# Editing a minibinder against a DUF2508 family protein

The starting design was a helical minibinder of 77 residues, set against a DUF2508 family protein from Bacillaceae. All structures and effects on binding described here were predicted by computer, not measured in a laboratory.

Target sequence: MFFRRKGWLRKEFDEKLLTQLTDIRTDWANQKALVDKSFDPSEEILSYAKLTEAKYFYLLKQAKNRKINIRK

Starting design: SARIEAAKRRLYRIAAENPRHGRHLRDVVDRFSPPEHGREFLRRLEEILRLVRGNPRLDRWFRAAIRAFRELVRAAQ

Folding the sequences together gives this model.
């Protein structure tokens, strides 16, 4: 098999997006827990957690627009 | 478009200056489309900027990222 169908390439791209969403959702949950347990989190910690959140919602919106079934 | 590619190159350079935060920025730029998704991400960057006022390095980095990302959004309209 030396050729890929157009639909197969789209499926592979969508599966990578789902993997990224799973990984970033876990990372975001861990960062939020660290912030919630901190008395006075540094601006480095806060900004990283919020940036992780921003990336998550960006990728989530892309997955929803592509009508990909998102598992929690 | 030449404007889009120039804005992306600037964003990749900015991302390299702060590898930890920059990885997230790069991942968004790698998947940039459509422009309306970019406007929401830009708003979130602006919210973060308010959290880093006491850290001059992060303040400068986020300001640069916001300026370059706004140009990317404008170029893609």
């Amino acid at each position: 098999m030396f050729f890929r169908r157009k639909g197969w390439l789209r499926k592979e791209f969508d599966e990578k997006l789902l993997t990224q969403l799973t990984d970033i959702r876990t990372d975001w949950a861990n960062q939020k827990a660290l912030v919630d347990k901190s008395f006075d989190p540094s601006e480095e910690i806060l900004s990283y957690a919020k940036l992780t959140e921003a990336k998550y919602f960006y990728l989530l919106k892309q997955a929803k627009n592509r009508k990909i079934n998102i598992r929690k | 478009s030449a404007r889009i590619e120039a804005a992306k190159r600037r964003l990749y350079r900015i991302a390299a200056e702060n590898p930890r935060h920059g990885r997230h920025l790069r991942d968004v730029v790698d998947r940039f489309s459509p422009p309306e998704h970019g406007r929401e991400f830009l708003r979130r960057l602006e919210e973060i900027l308010r959290l880093v006022r006491g850290n001059p390095r992060l303040d400068r980095w986020f300001r640069a990222a916001i300026r370059a990302f706004r140009e990317l959004v404008r170029a893609a309209q």

The binder faced the target mainly with its second and third helices. On helix 2, His21 and His24 lay against target Tyr48 and Leu51, Asp27 paired with target Lys55, and Arg31 reached target Phe13, Leu17 and Gln20. On helix 3, His37, Phe41, Arg44 and Ile48 followed the target's helical surface from Asn65 back to Ser47. The loop beyond made backbone hydrogen bonds to target Glu43.

Trial 1. R20L, G54K and R57I together matched the starting design in silico and were dropped. Binder Leu20 rested on target Tyr48 as the arginine had, Lys54 preserved the loop's backbone hydrogen bond to target Glu43, and position 57 had no stable partner either way. A backbone bond can survive a change of side chain, which may explain the tolerance at 54.

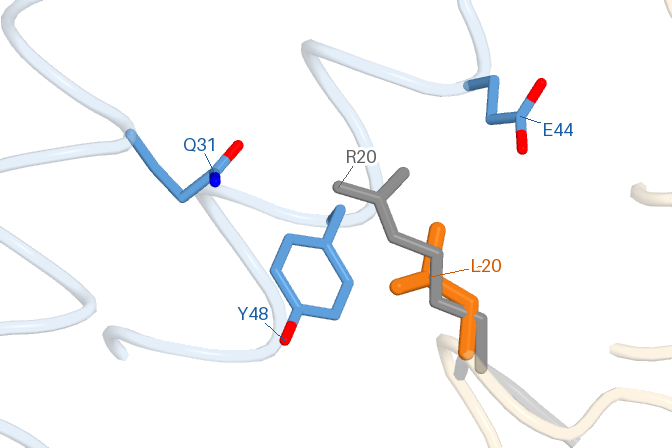
R20L near target Glu44 and Tyr48, with the old side chain in gray, the new one in orange and target residues in blue. Here and below, any dashes link polar atoms that lie close in one sampled model; only those that persist from model to model count as bonds in the text.

Trial 2. R31Q made little difference in silico and was not kept. The shorter glutamine left target Phe13, Leu17 and Gln20 for Leu59, while retaining a backbone hydrogen bond to target Gln62. Arginine had perhaps gained little from bringing its charge to that largely hydrophobic patch.

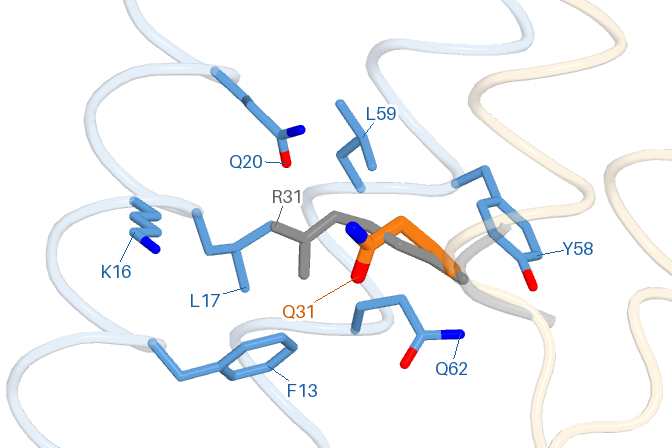
R31Q among target Phe13, Leu17, Gln20 and Leu59.

Trial 3. With R31Y and H37I, the design outperformed the start in silico and became the running best. Binder Tyr31 spread across target Trp8, Phe13, Lys16, Leu17, Gln20 and Leu59. On helix 3, Ile37 gave up histidine's hydrogen bond to target Asn65 but stayed against it and against Tyr58, Lys61 and Gln62. Better burial of nonpolar surface is a plausible reason for the gain, though neither edit was tested alone.

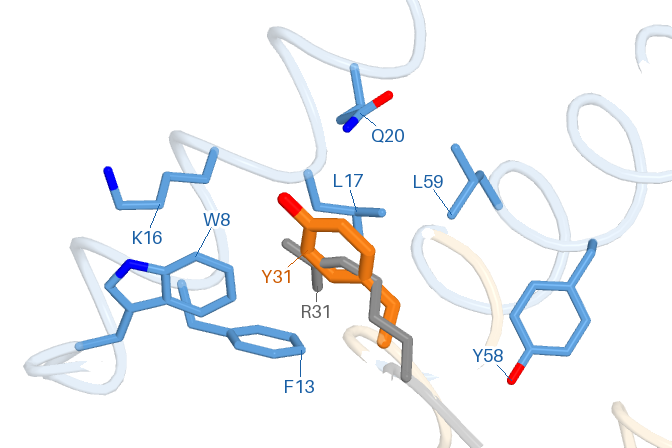
R31Y with target Trp8, Phe13, Lys16 and Leu17.

Trial 4. P34D came out level with the running best in silico, so proline stayed. In the loop between binder helices 2 and 3, proline had only grazed target Gln62 and Asn65, whereas aspartate formed a hydrogen bond to Asn65. Such a bond may do little more than replace one made with water.

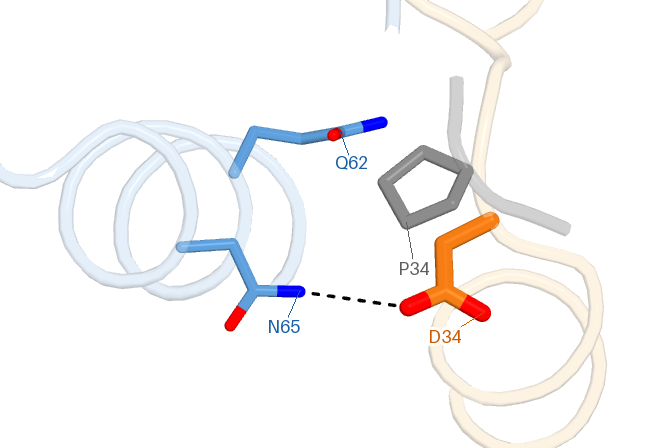
P34D beside target Gln62 and Asn65.

Trial 5. The combination of E5M, R20L and H21F performed much like the running best in silico and was set aside. Binder Phe21 covered the same target residues as histidine, without its hydrogen bonds to target Ser47 and the Tyr48 backbone. Leu20 still leaned on that tyrosine, and Met5, in helix 1, lost a salt bridge to target Arg5. Those polar links seemed dispensable, unless the added nonpolar surface offset their loss.

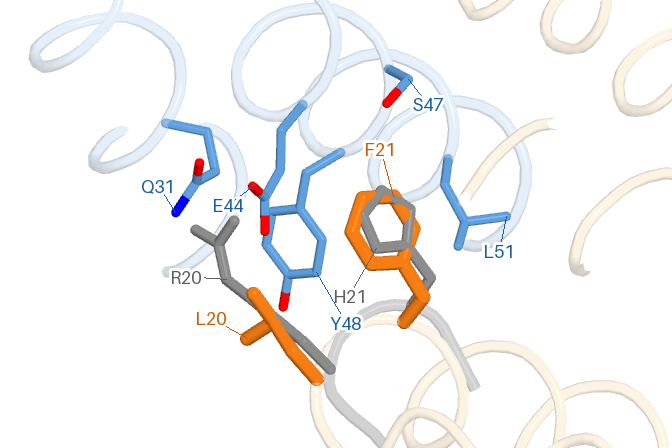
H21F and R20L near target Glu44, Ser47, Tyr48 and Leu51.

Trial 6. D27T and L51I left performance in silico about unchanged, and neither was retained. Binder Thr27 exchanged a salt bridge to target Lys55 and a hydrogen bond to Gln20 for packing against both and Leu59. Binder Ile51 touched target Leu46 and Ser47 as well as Lys50. The extra packing may have balanced the lost polar bonds.

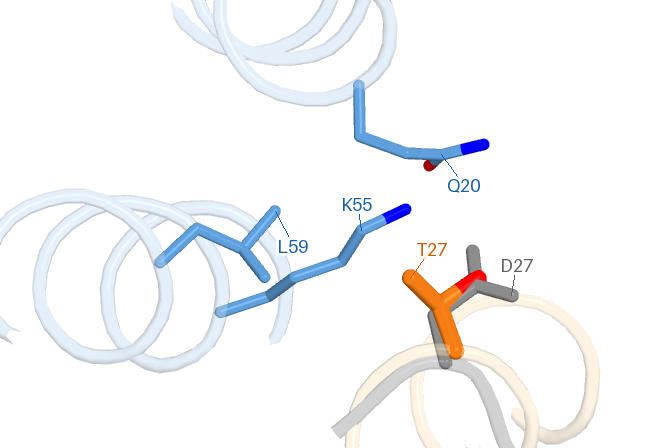
D27T with target Gln20, Lys55 and Leu59.

Trial 7. A variant carrying E40L, F41M and R53L roughly tied the running best in silico and went no further. On helix 3, Leu40 still lay against target Lys61 but could not pair with its charge, and Met41 kept target Ala54 and Tyr58 while losing Leu51. Binder position 53 remained marginal. This stretch appeared to accept other nonpolar side chains without needing the salt bridge.

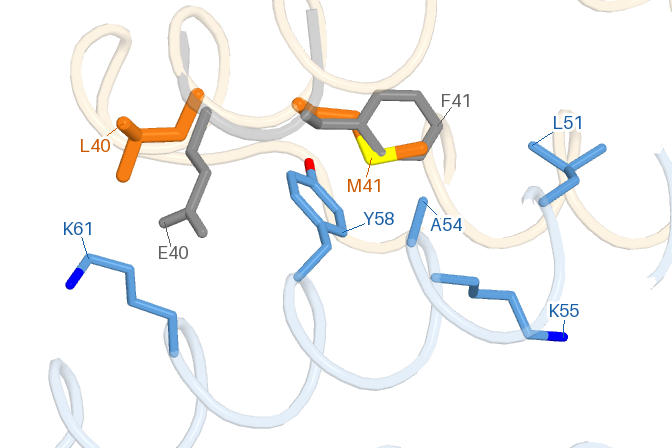
F41M and E40L near target Leu51, Ala54, Tyr58 and Lys61.

Trial 8. E5Y, Y31L and V52T outperformed the running best in silico, and all were carried forward. Binder Leu31 held target Phe13, Lys16, Leu17 and Gln20, giving up tyrosine's reach to Trp8 and Leu59. Tyr5 lost the salt bridge to target Arg5, and Thr52, like valine, only skimmed the target. Elsewhere, binder Leu51 picked up target Leu46. A compact leucine may fit the Phe13 patch more comfortably than tyrosine, but the contacts do not establish which edit helped.

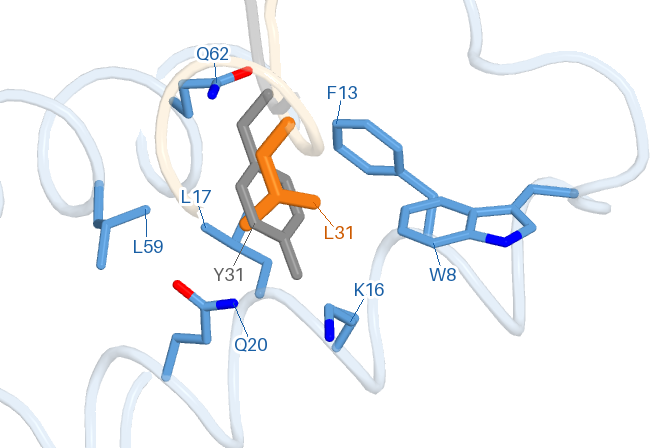
Y31L among target Trp8, Phe13, Lys16, Leu17 and Gln20.

Trial 9. The pair G38F and F62H underperformed in silico and was discarded. Binder Phe38 put a ring against target Tyr58, which glycine had hardly reached, while His62 on helix 4 loosened the contact with target Ser47. Binder His21 also lost its hydrogen bonds, although trial 5 had tolerated that. Crowding near target Tyr58 or reduced hydrophobic bulk at binder position 62 could be responsible.

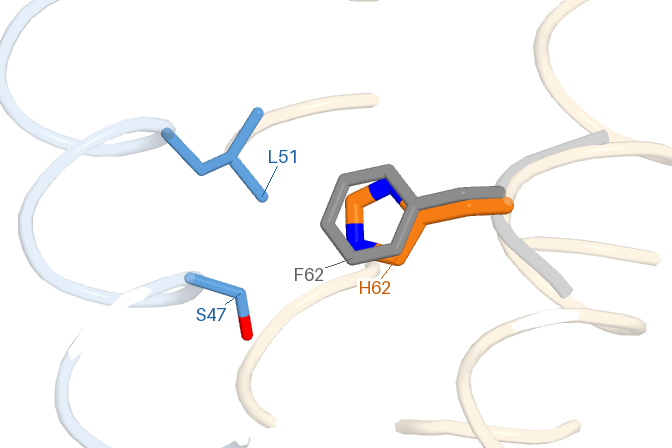
F62H beside target Ser47 and Leu51.

Trial 10. D30N, L31Q and I37F underperformed the running best in silico and were not adopted. Binder Gln31 hydrogen-bonded to target Gln20 and touched Leu59, but let go of Lys16 and Leu17. Phe37 kept isoleucine's partners, and Asn30 lost an already faint contact. Placing a polar amide on the hydrophobic patch is a likely cost, though the other edits may have contributed.

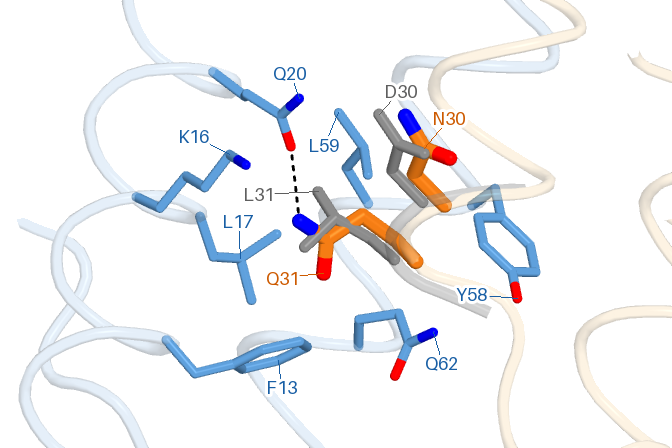
L31Q and D30N near target Phe13, Lys16, Leu17 and Gln20.

Trial 11. After H21I and V28P, the design underperformed in silico, and the running best stood. Binder Ile21 lost histidine's hydrogen bonds and its contact with target Leu51. Pro28 left target Lys55 and Tyr58 for Lys16, and nearby binder His24 lost hydrogen bonds to target Tyr48 and Lys55. Proline lacks the backbone NH that a helix relies on, so these shifts suggest a distorted helix 2.

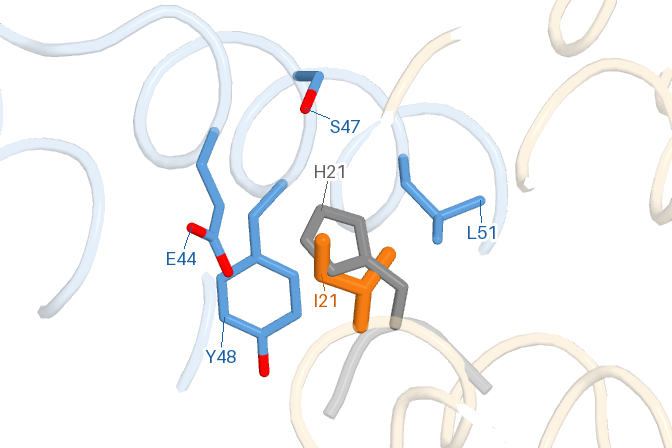
H21I with target Glu44, Ser47, Tyr48 and Leu51.

Trial 12. The reversal T52V was neutral in silico, so threonine remained. Either side chain only brushed target Glu43 and Ser47. This suggests that the gain in trial 8 came from the edits at binder positions 31 or 5.

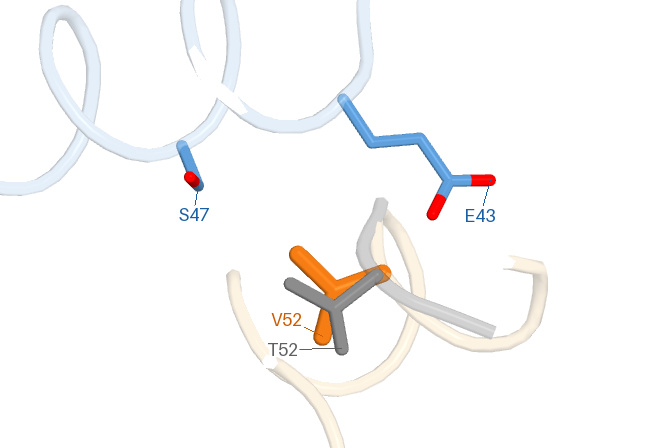
T52V near target Glu43 and Ser47.

Trial 13. V28W with S33L underperformed by a wide margin in silico and was rejected. Binder Trp28 still touched target Tyr58 but lost the backbone hydrogen bond to it and the contact with Lys55. Leu33, in the loop, found no lasting partner. Binder Leu31 also lost its backbone bonds to target Tyr58 and Gln62. A bulky indole in valine's place may have wedged the surfaces apart, though the loop edit could share the blame.

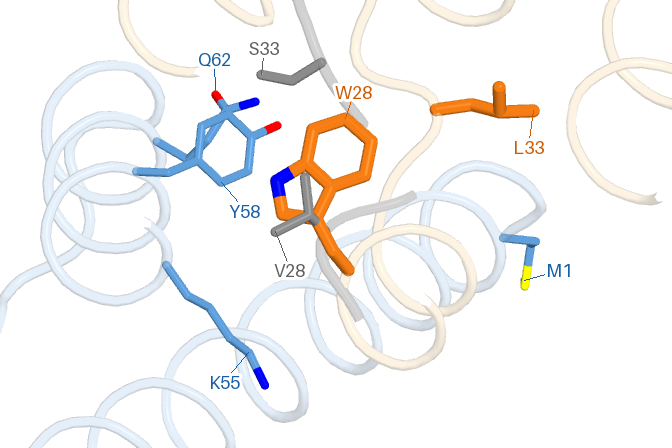
V28W and S33L near target Lys55, Tyr58 and Gln62.

Trial 14. Together, I4V, L31Q and T52V underperformed in silico and were left behind. Binder Gln31 traded target Lys16, Leu17 and Gln20 for Leu59 and a hydrogen bond to Arg66. Position 4 had no regular contact with the target and T52V alone had been neutral, making the loss of Leu31 the likeliest cause.

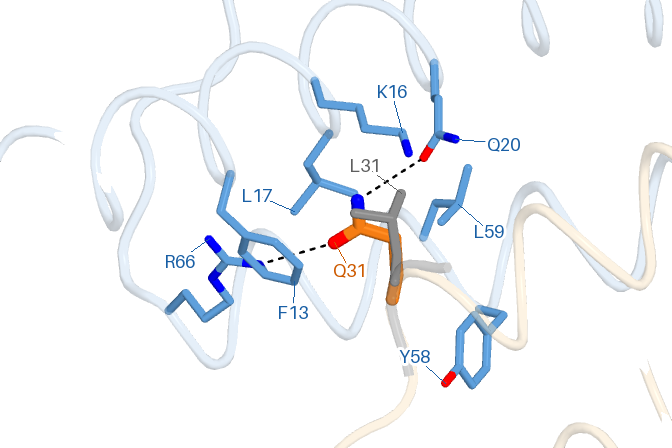
L31Q with target Phe13, Leu17, Leu59 and Arg66.

Trial 15. F62Y alone outperformed the running best in silico and was kept. Binder Tyr62 made only glancing contact with target Ser47 and Leu51, where phenylalanine had sat against Ser47, so its own contacts do not explain the gain. Nearby, target Glu44 acquired a salt bridge from binder Arg20 and a hydrogen bond from binder His21, which released its bonds to target Ser47 and Tyr48. The added hydroxyl may have acted indirectly, by changing how helix 2 settled.

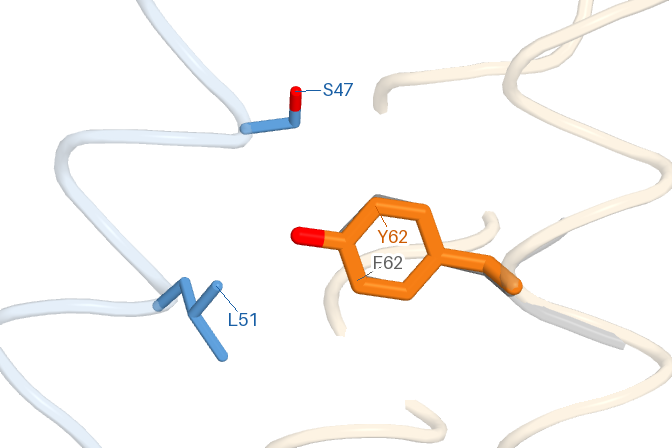
F62Y beside target Ser47 and Leu51.

Trial 16. In silico, I48V was on a par with the running best, and isoleucine stayed. The smaller valine on helix 3 kept target Ser47 and Lys50 but no longer reached target Leu51. The following binder loop also lost its backbone bonds to target Glu43, suggesting that this end of the interface had some slack.

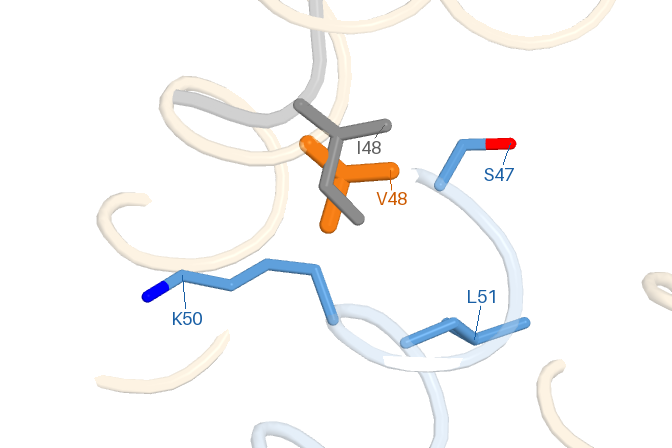
I48V with target Ser47, Lys50 and Leu51.

Trial 17. The set L31Q, T52V and D59S underperformed in silico and was dropped. Binder Gln31 retained target Phe13 and Leu17 and added Leu59 and a hydrogen bond to Arg66, but lost Trp8 and Lys16, both of which leucine touched in the running best. Binder positions 52 and 59 had little or no contact. Once more, a new polar bond seemed a poor substitute for leucine's packing.

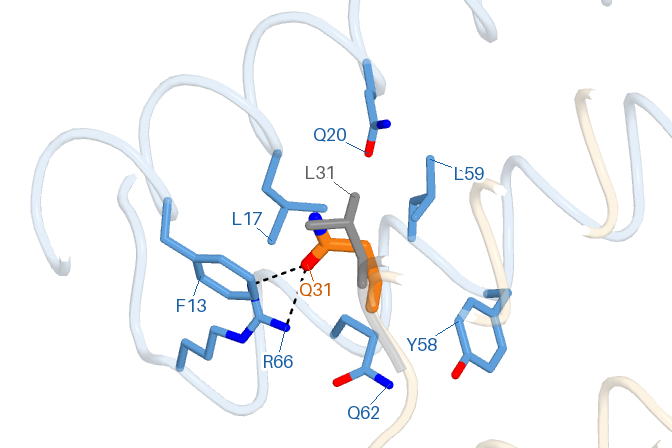
L31Q among target Phe13, Leu17, Leu59 and Arg66.

Trial 18. With L31I and Y62I, the binder underperformed the running best in silico, so neither edit survived. Ile31 kept target Phe13 but moved from Trp8, Lys16 and Leu17 toward Tyr58 and Leu59. Ile62 made no consistent contact, and binder His21 swapped its bond to target Glu44 for its earlier ones. Isoleucine branches closer to the backbone than leucine and may fit position 31 less well, or the missing ring at 62 may have mattered.

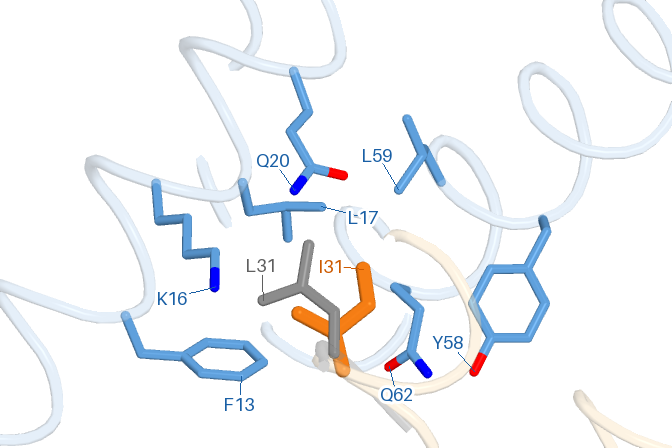
L31I near target Phe13, Lys16, Leu17, Tyr58 and Leu59.

Trial 19. R23Y and P34L brought no clear change in silico and were not carried forward. Binder position 23 shifted from grazing target Asp27 and Tyr48 to grazing Lys55, and Leu34 was as peripheral to target Asn65 as proline had been. Both probably lay too far out for added nonpolar surface to count.

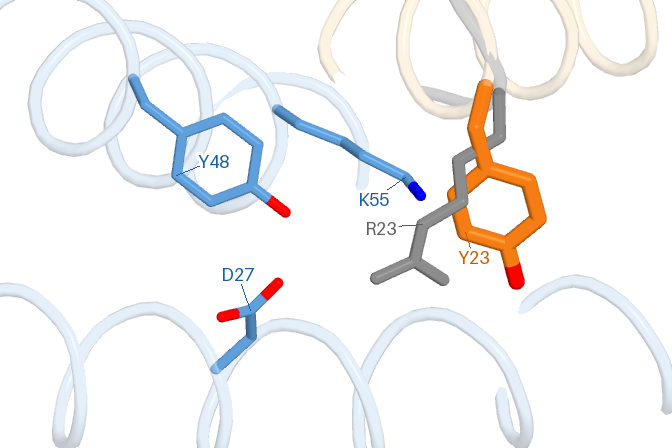
R23Y near target Asp27, Tyr48 and Lys55.

The best design overall came from trial 15, and it far outperformed the start in silico, with a confidently predicted interface. It differed from the start by E5Y, R31L, H37I, V52T and F62Y.

Final design: SARIYAAKRRLYRIAAENPRHGRHLRDVVDLFSPPEIGREFLRRLEEILRLTRGNPRLDRWYRAAIRAFRELVRAAQ

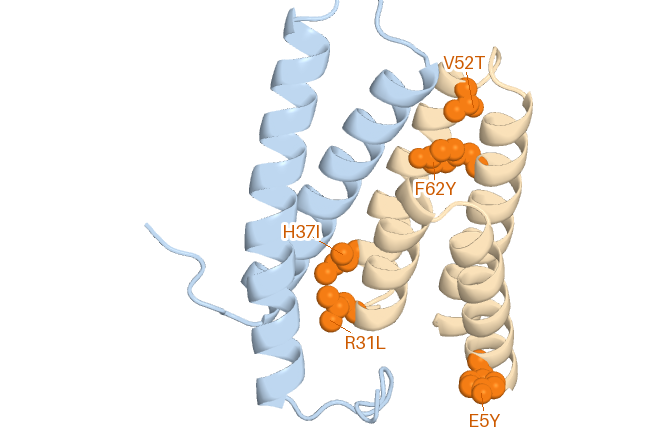
The whole final complex, with the target in pale blue, the binder in pale orange and side chains that differ from the start as orange spheres.

For this target, the predictions favored a hydrophobic side chain at binder position 31, facing target Phe13, Lys16 and Leu17, with its backbone bonded to target Tyr58 and Gln62. The best designs had leucine there, although that edit was never isolated. Around target Tyr58, they combined a compact Val28 with nonpolar Ile37 and Phe41. Farther along, binder His21 and His24 covered target Tyr48 and Leu51, while binder Ile48 and Leu51 lay against target Ser47 and Lys50. Tyrosine at binder position 62 was the only gain traced to a single edit, possibly because it helped Arg20 and His21 engage target Glu44.

The predictions disfavored designs that replaced binder Leu31 with glutamine or isoleucine, put proline or tryptophan at 28, added bulk at 38, or used histidine or isoleucine at 62, though each of these came with other edits. Changes at peripheral binder positions 23, 34 and 52 made little difference, and several salt bridges proved expendable. Above all, predicted binding favored well-fitted nonpolar side chains at the target's Phe13 patch and around its Tyr58, presented from an undistorted helix 2.